Engineer: The target is a cyclic nucleotide-binding domain-containing protein from Actinomadura: MAEPHRAALAATADAVAAPAGHRFFEEGDPAQRFWLLRSGKVALDLQVPGRGAVVVETLPASSMLGWSWLFPPHRWRFGAVAAAPVTAFRFDGRRVRELCAADLRLGYDLLLRFGAVMLDRLMATRVRMLDLYAHPEELR

The starting binder is a nanobody: EVQLQASGGGLVQAGGSLRLSCAASRSIPINGEFGWYRQAPGKQRELVASIFWFIIFNYPDSVKGRFAISRDNAENTVYLQMNSLKPEDTAVYYCNTKGSDGRDFWGQGTQVTVSS

The two are predicted to dock like this:
Amino acid sequence: MAEPHRAALAATADAVAAPAGHRFFEEGDPAQRFWLLRSGKVALDLQVPGRGAVVVETLPASSMLGWSWLFPPHRWRFGAVAAAPVTAFRFDGRRVRELCAADLRLGYDLLLRFGAVMLDRLMATRVRMLDLYAHPEELR
Amino acid sequence: EVQLQASGGGLVQAGGSLRLSCAASRSIPINGEFGWYRQAPGKQRELVASIFWFIIFNYPDSVKGRFAISRDNAENTVYLQMNSLKPEDTAVYYCNTKGSDGRDFWGQGTQVTVSS
Repeated sequence: MAEPHRAALAATADAVAAPAGHRFFEEGDPAQRFWLLRSGKVALDLQVPGRGAVVVETLPASSMLGWSWLFPPHRWRFGAVAAAPVTAFRFDGRRVRELCAADLRLGYDLLLRFGAVMLDRLMATRVRMLDLYAHPEELR
Repeated sequence: EVQLQASGGGLVQAGGSLRLSCAASRSIPINGEFGWYRQAPGKQRELVASIFWFIIFNYPDSVKGRFAISRDNAENTVYLQMNSLKPEDTAVYYCNTKGSDGRDFWGQGTQVTVSS
């Protein structure tokens, strides 16, 4: 990544800390930020009537928290809450989208980097599913 | 077992350049925080530069503009490019990362010696 691009992205971010139990966002809220987690962990949840928030995934340190800010309609598909004390870099997603629109080379490089992370997670899930179907006795 | 292997040190004349490498085992997240530290005889270990995702931190003014940290995700390797070396840069250089549980992991050091 070119240094001017890295500097422009860094200018949209600040360092933040959150205690355990801090809610980063609710399902359906406008998605205007994202986080790169330095320490701690974040639970992704869904509100289930009669049961409250049900955790669907937990993100560890080094993870990116928040993808819905990038794609229309820019609304969170899950809620997110600190499952432990968290430190992170918080990015202004609106500013990042504006930077990408103004400099398509920056946007292309950033999307490739984020896309590679999403692809790895998707491929790991698909390999696991194929392994389960190919070796049913391993499900026992 | 977490393994960080620092290499690329050696003897160089003032004004010269060296590139240090820190190869990380696959158990260490490549998007995690990696740092280069140095320790001269009789001094405390000091942070030289660190990288987290695409965010770069250069801490001492004494190395600003001369040293550059970078990362190669395909090789799971972090680099320190050291340019315009001075005798004051003589030290053992270490790389460091934090594990998923917040524990510090240190590599073996590599000696850098800058002659006048």

How does it sit, numbering each chain sequentially rather than by an antibody scheme?

Analyst: All structures and binding changes here are computed predictions, not measurements. The binder's CDR2 loop makes most of the contact: F52, W53, F54, I55 and F57 cover a largely hydrophobic target patch that includes L36, F89, F91 and F114. Binder W53 also hydrogen-bonds to the backbone of target S62, and I56 rests against target R6. In CDR1, E33 forms a salt bridge with target R38.

Engineer: What's the binding outcome of N to T at position 31 with E to T at position 33?

Analyst: A large predicted reduction. Binder N31 only grazes target S62 and V117, so losing the acid that pairs with target R38 is the likelier cause. The mutant cannot be placed reliably, which leaves its contacts unknown.

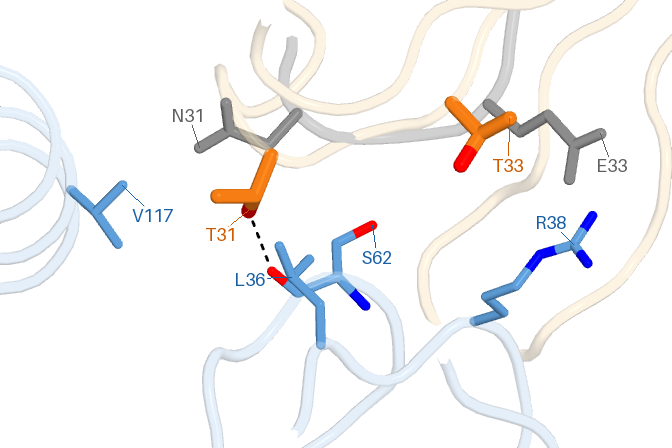
N to T at position 31 and E to T at 33, with old side chains gray, new ones orange, and target L36, R38, S62 and V117 blue. Each close-up shows one of several predicted models, with close polar atoms joined by dashes; the text follows the consensus of the predictions, so the two can differ.

Engineer: Is it bad news to change E to R at position 33, F to L at 54 and I to D at 56?

Analyst: Yes, predicted binding is far worse, with no dependable pose. Arginine may repel target R38, while the other mutations remove a ring that contacts target L36 and F91 and add charge to a greasy loop.

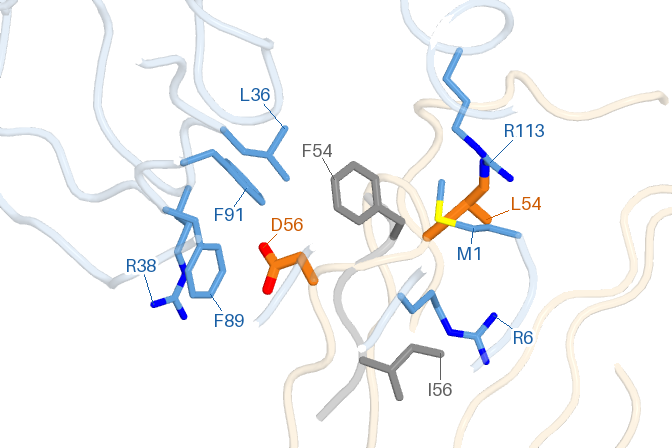
F to L at position 54 and I to D at 56, with target R6, L36 and F91.

Engineer: Suppose someone swaps N to E at position 58 and G to D at 99. Is that an upgrade?

Analyst: Yes, a predicted upgrade, and this becomes the working design. Neither position, in CDR2 and CDR3 respectively, holds a steady target contact before or after, so the contacts don't explain the gain.

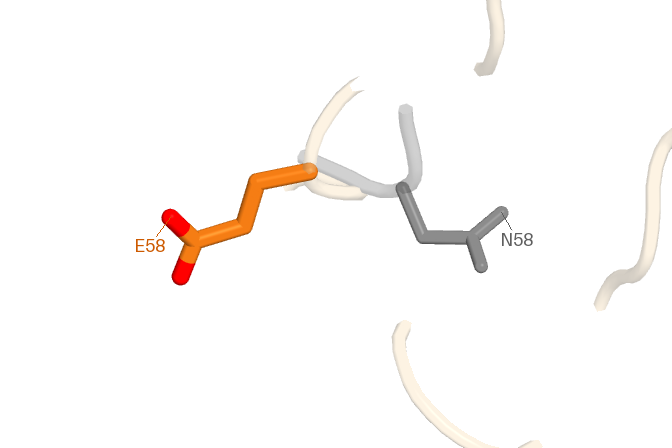
N to E at position 58, with no target residue close enough to draw.

Engineer: If we introduce F to Y at position 52, I to V at 55 and I to L at 56, should we expect improvement?

Analyst: No, expect a steep decline. Y52 keeps target R38 and F89 but loses L36, L37 and S62. Position 55 moves from target F89 and F91 toward R6, L9 and A10, while 56 trades target R6 for F89. The added hydroxyl may suit the hydrophobic patch poorly, though any of the three could drive the shift.

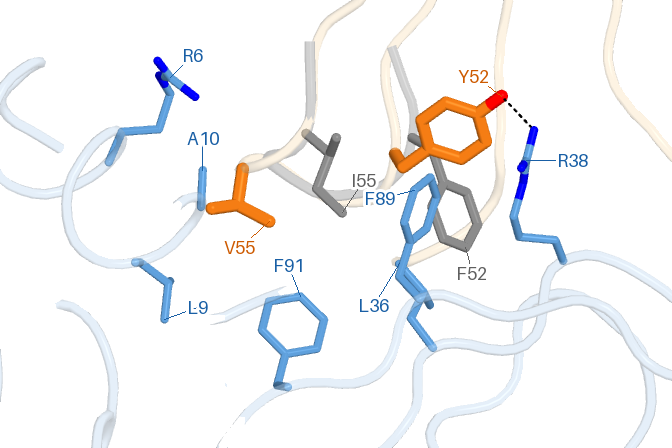
F to Y at position 52 and I to V at 55, with target R6, L36, R38 and F89.

Engineer: What comes of N to G at position 31 with S to F at 100?

Analyst: A reduction in modelled binding. In CDR3, F100 leans on target P60, which serine only brushes. But G31 loses a light touch on target V117, and binder P29 and W53 stop packing against target S62, perhaps because glycine loosens CDR1.

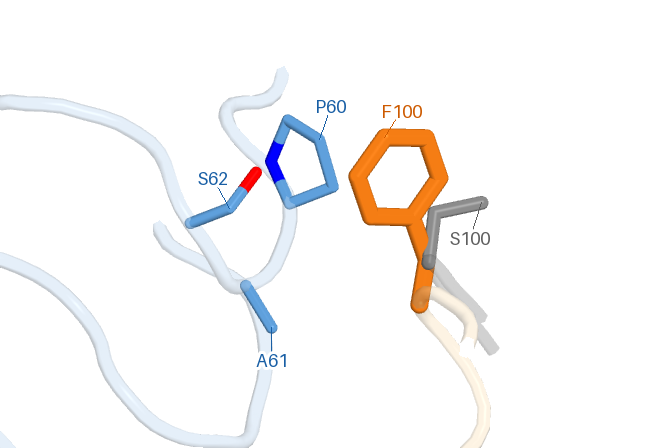
S to F at position 100, with target P60, A61 and S62.

Engineer: Is F to M at position 34 with F to T at 57 bad news?

Analyst: No, the prediction is good news, and both join the working design. Position 34, in CDR1, has no steady target contact either way. Position 57 leaves target R38 and F89 and hydrogen-bonds to target R6, as does the backbone of binder I55. A small polar side chain may let the loop settle there, though neither mutation is tested alone.

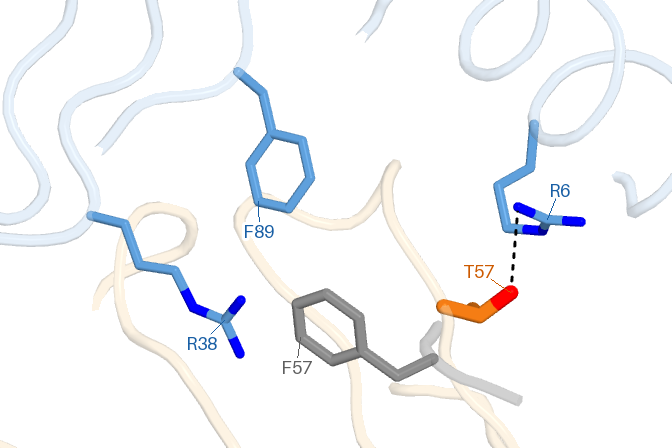
F to T at position 57, with target R6, R38 and F89.

Engineer: Suppose CDR1 takes I to L at position 30, G to A at 32 and E to D at 33. An upgrade?

Analyst: Yes, a computed upgrade, and all three carry forward. L30 still meets target R113 and V117, D33 keeps the bridge to target R38, and A32 gives up a faint contact with target S62. Binder I55 gains target F114. The fit may be subtly better, but no single mutation can take the credit.

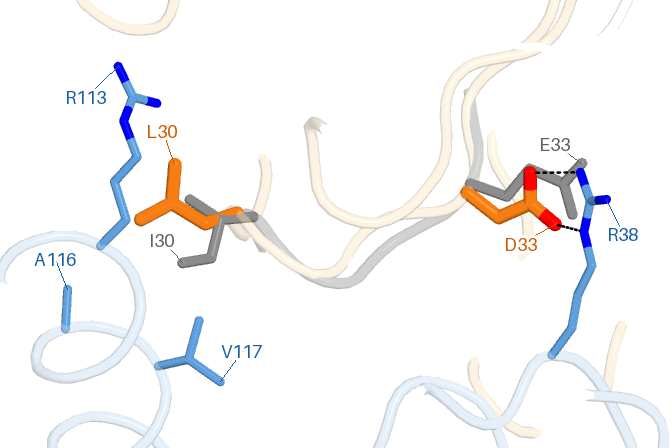
I to L at position 30 and E to D at 33, with target R38, R113 and V117.

Engineer: With S to Y at position 50 and I to F at 56, should the binder improve?

Analyst: No, expect a large decline. In CDR2, Y50 retains serine's hydrogen bond to target R38 and also presses against it, while F56 adds target A13 to A10, F89 and F91. Yet binder D33 loses its salt bridge, suggesting that the extra bulk disturbs the charge pairing.

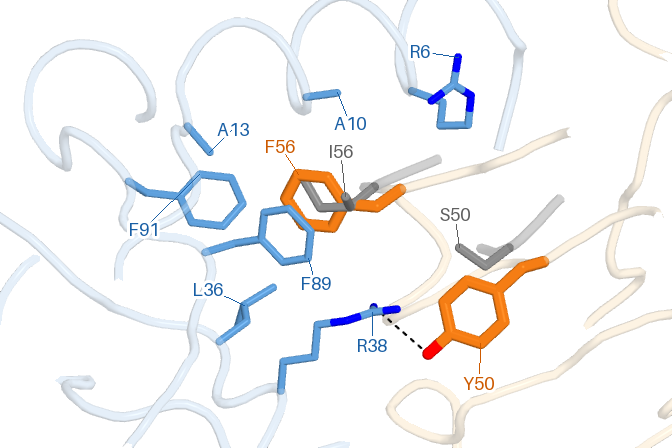
S to Y at position 50 and I to F at 56, with target A13, R38 and F89.

Engineer: What's the outcome of I to W at position 55 with I to F at 56?

Analyst: Much weaker predicted binding. W55 reaches target L36 and L110 but lacks the backbone hydrogen bond to target R6, and binder T57 loses its bond there too. Both mutated positions leave target A10. Two rings may be too bulky to sit closely against that helix.

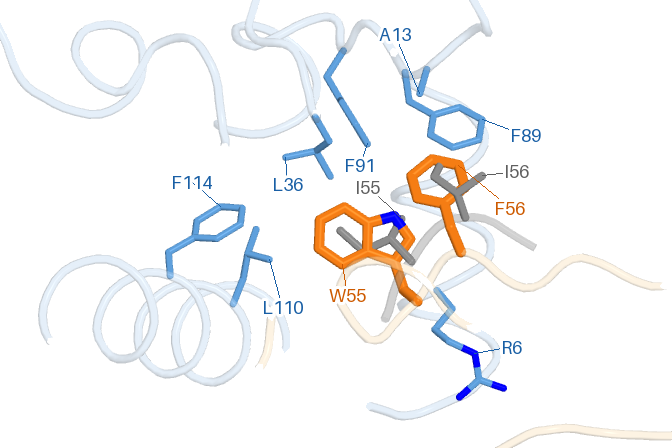
I to W at position 55 and I to F at 56, with target R6, L36, F91 and L110.

Engineer: Are F to D at position 52 and F to E at 54 bad news?

Analyst: Yes, predicted binding drops sharply, and no trustworthy pose emerges. In the working design, F52 covers target L36, L37, R38, S62 and F89, and F54 meets target M1, L110, R113 and F114. Acids are costly to bury and probably cannot replace those rings, even with arginines nearby.

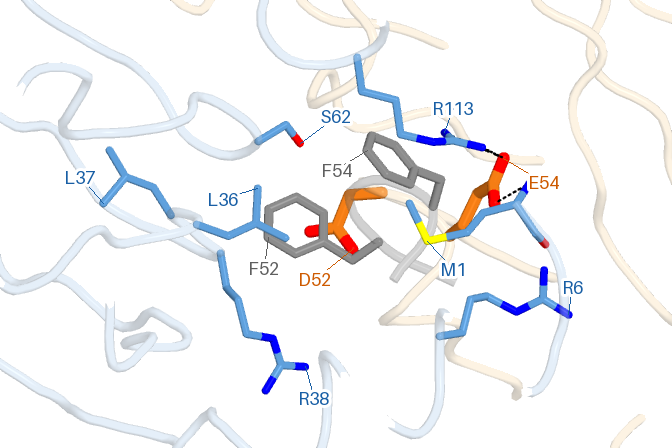
F to D at position 52 and F to E at 54, with target L36, R38 and R113.

Engineer: Would N to G at position 31 with F to W at 54 be an upgrade?

Analyst: No, a predicted downgrade. G31 still hydrogen-bonds to target S62 but loses V117, and W54 keeps phenylalanine's partners except target L110. Binder L30 and I55 also slip off target R113 and F114 respectively, so poorer packing along that helix is a plausible cause.

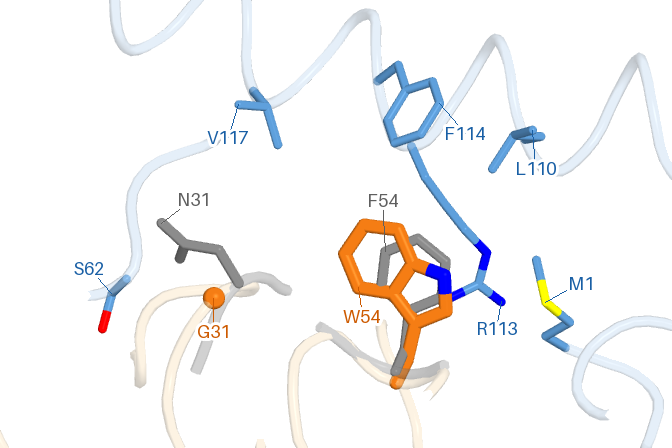
N to G at position 31 and F to W at 54, with target S62, L110 and V117.

Engineer: Should we expect improvement from F to Y at position 54 and I to Y at 56?

Analyst: No, expect a severe decline. The mutant has no convincing placement. F54 normally lies against target L110 and F114, and I56 against target A10, F89 and F91, nonpolar surroundings that may leave hydroxyls without partners.

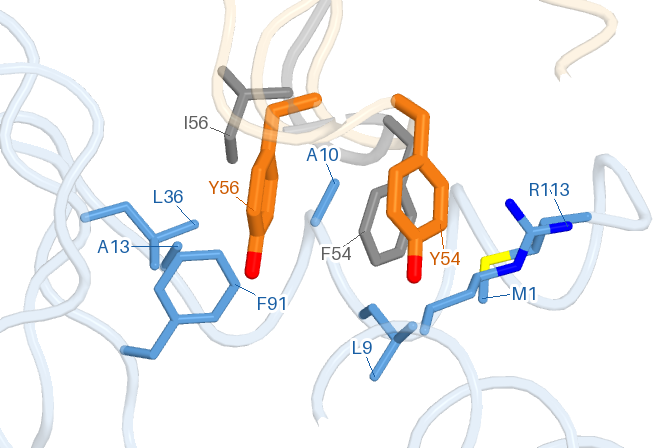
F to Y at position 54 and I to Y at 56, laid onto the earlier design's pose, with target M1, A10, F91 and R113.

Engineer: What happens to binding with D to P at position 33, F to Y at 54 and T to S at 57?

Analyst: A large computed reduction. P33 cannot pair with target R38 and merely skims target S62. Y54 retains only target R113, and S57 keeps the hydrogen bond to target R6 without threonine's packing. Each loss could contribute.

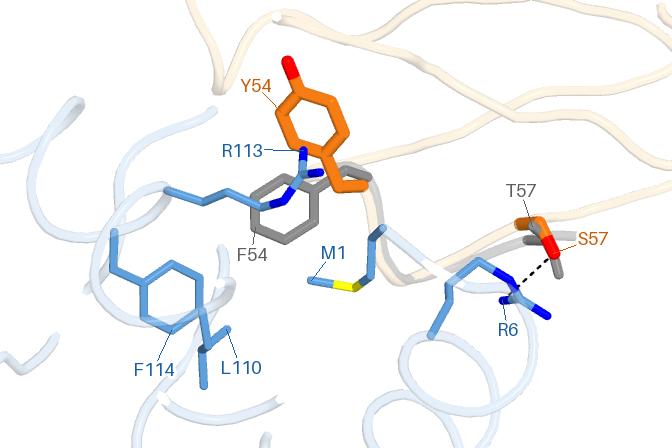
F to Y at position 54 and T to S at 57, with target R6, R113 and F114.

Engineer: Is S to Y at position 50 with I to Y at 55 bad news?

Analyst: Yes, modelled binding is far worse. Y50 hardly reaches target R38, and Y55 gains target M1 but loses A10 and F114. Binder D33's salt bridge disappears in both mutants carrying Y50, which casts suspicion on that tyrosine.

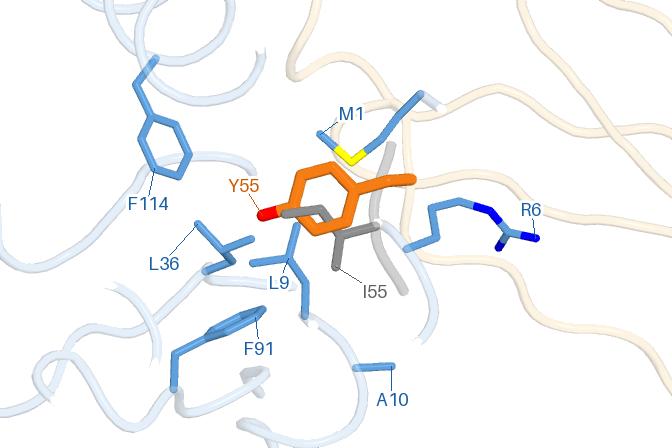
I to Y at position 55, with target M1, R6, A10 and F114.

Engineer: Suppose we swap L to M at position 30, F to L at 52 and I to V at 56. An upgrade?

Analyst: No, a downgrade is expected. M30 keeps leucine's contacts, but L52 holds only target F89, V56 loses target A10, and binder D33's salt bridge goes. The smaller side chains probably underfill the site.

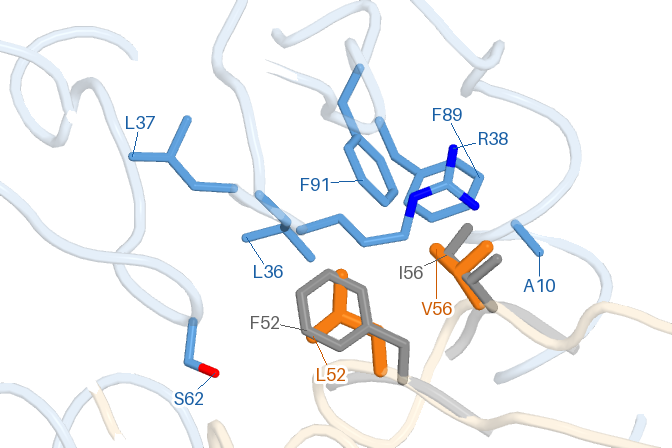
F to L at position 52 and I to V at 56, with target A10, L36, R38 and F89.

Engineer: Which design is best overall?

Analyst: The working design, predicted to bind far better than the start: EVQLQASGGGLVQAGGSLRLSCAASRSIPLNADMGWYRQAPGKQRELVASIFWFIITEYPDSVKGRFAISRDNAENTVYLQMNSLKPEDTAVYYCNTKDSDGRDFWGQGTQVTVSS

It carries L30, A32, D33, M34, T57, E58 and D99. Its interface is confidently modelled, and E58 now also forms a salt bridge with target R38.

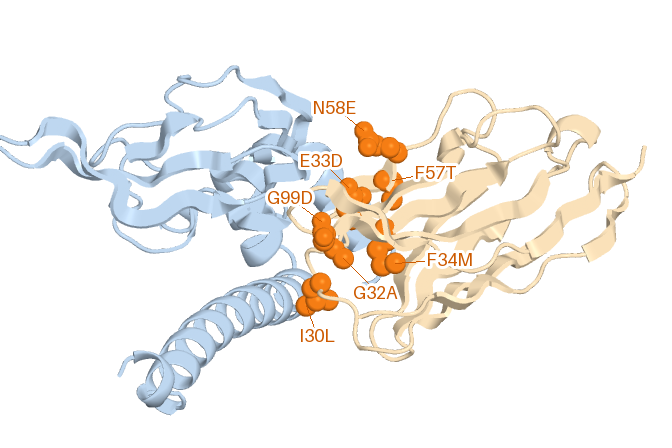
The whole final complex, with the target pale blue, the binder pale orange and side chains that differ from the start as orange spheres.

Engineer: So what does this target want from a binder?

Analyst: The predictions favor a closely fitted hydrophobic CDR2: aromatic F52, W53 and F54, then isoleucines at 55 and 56, covering target L36, F89, F91 and F114. Binder L30 extends that packing to target R113 and V117. Around it they favor polar partners: acids at 33 and 58 and a small serine at 50 for target R38, threonine at 57 for target R6, and asparagine at 31 for the backbone of target S62.

They disfavor losing the acid at 33, glycine at 31, tyrosine at 50, a smaller side chain at 52, acids or tyrosines at 52 and 54, and rings at 55 or 56. Because the mutations come in groups, each single-position preference remains an inference.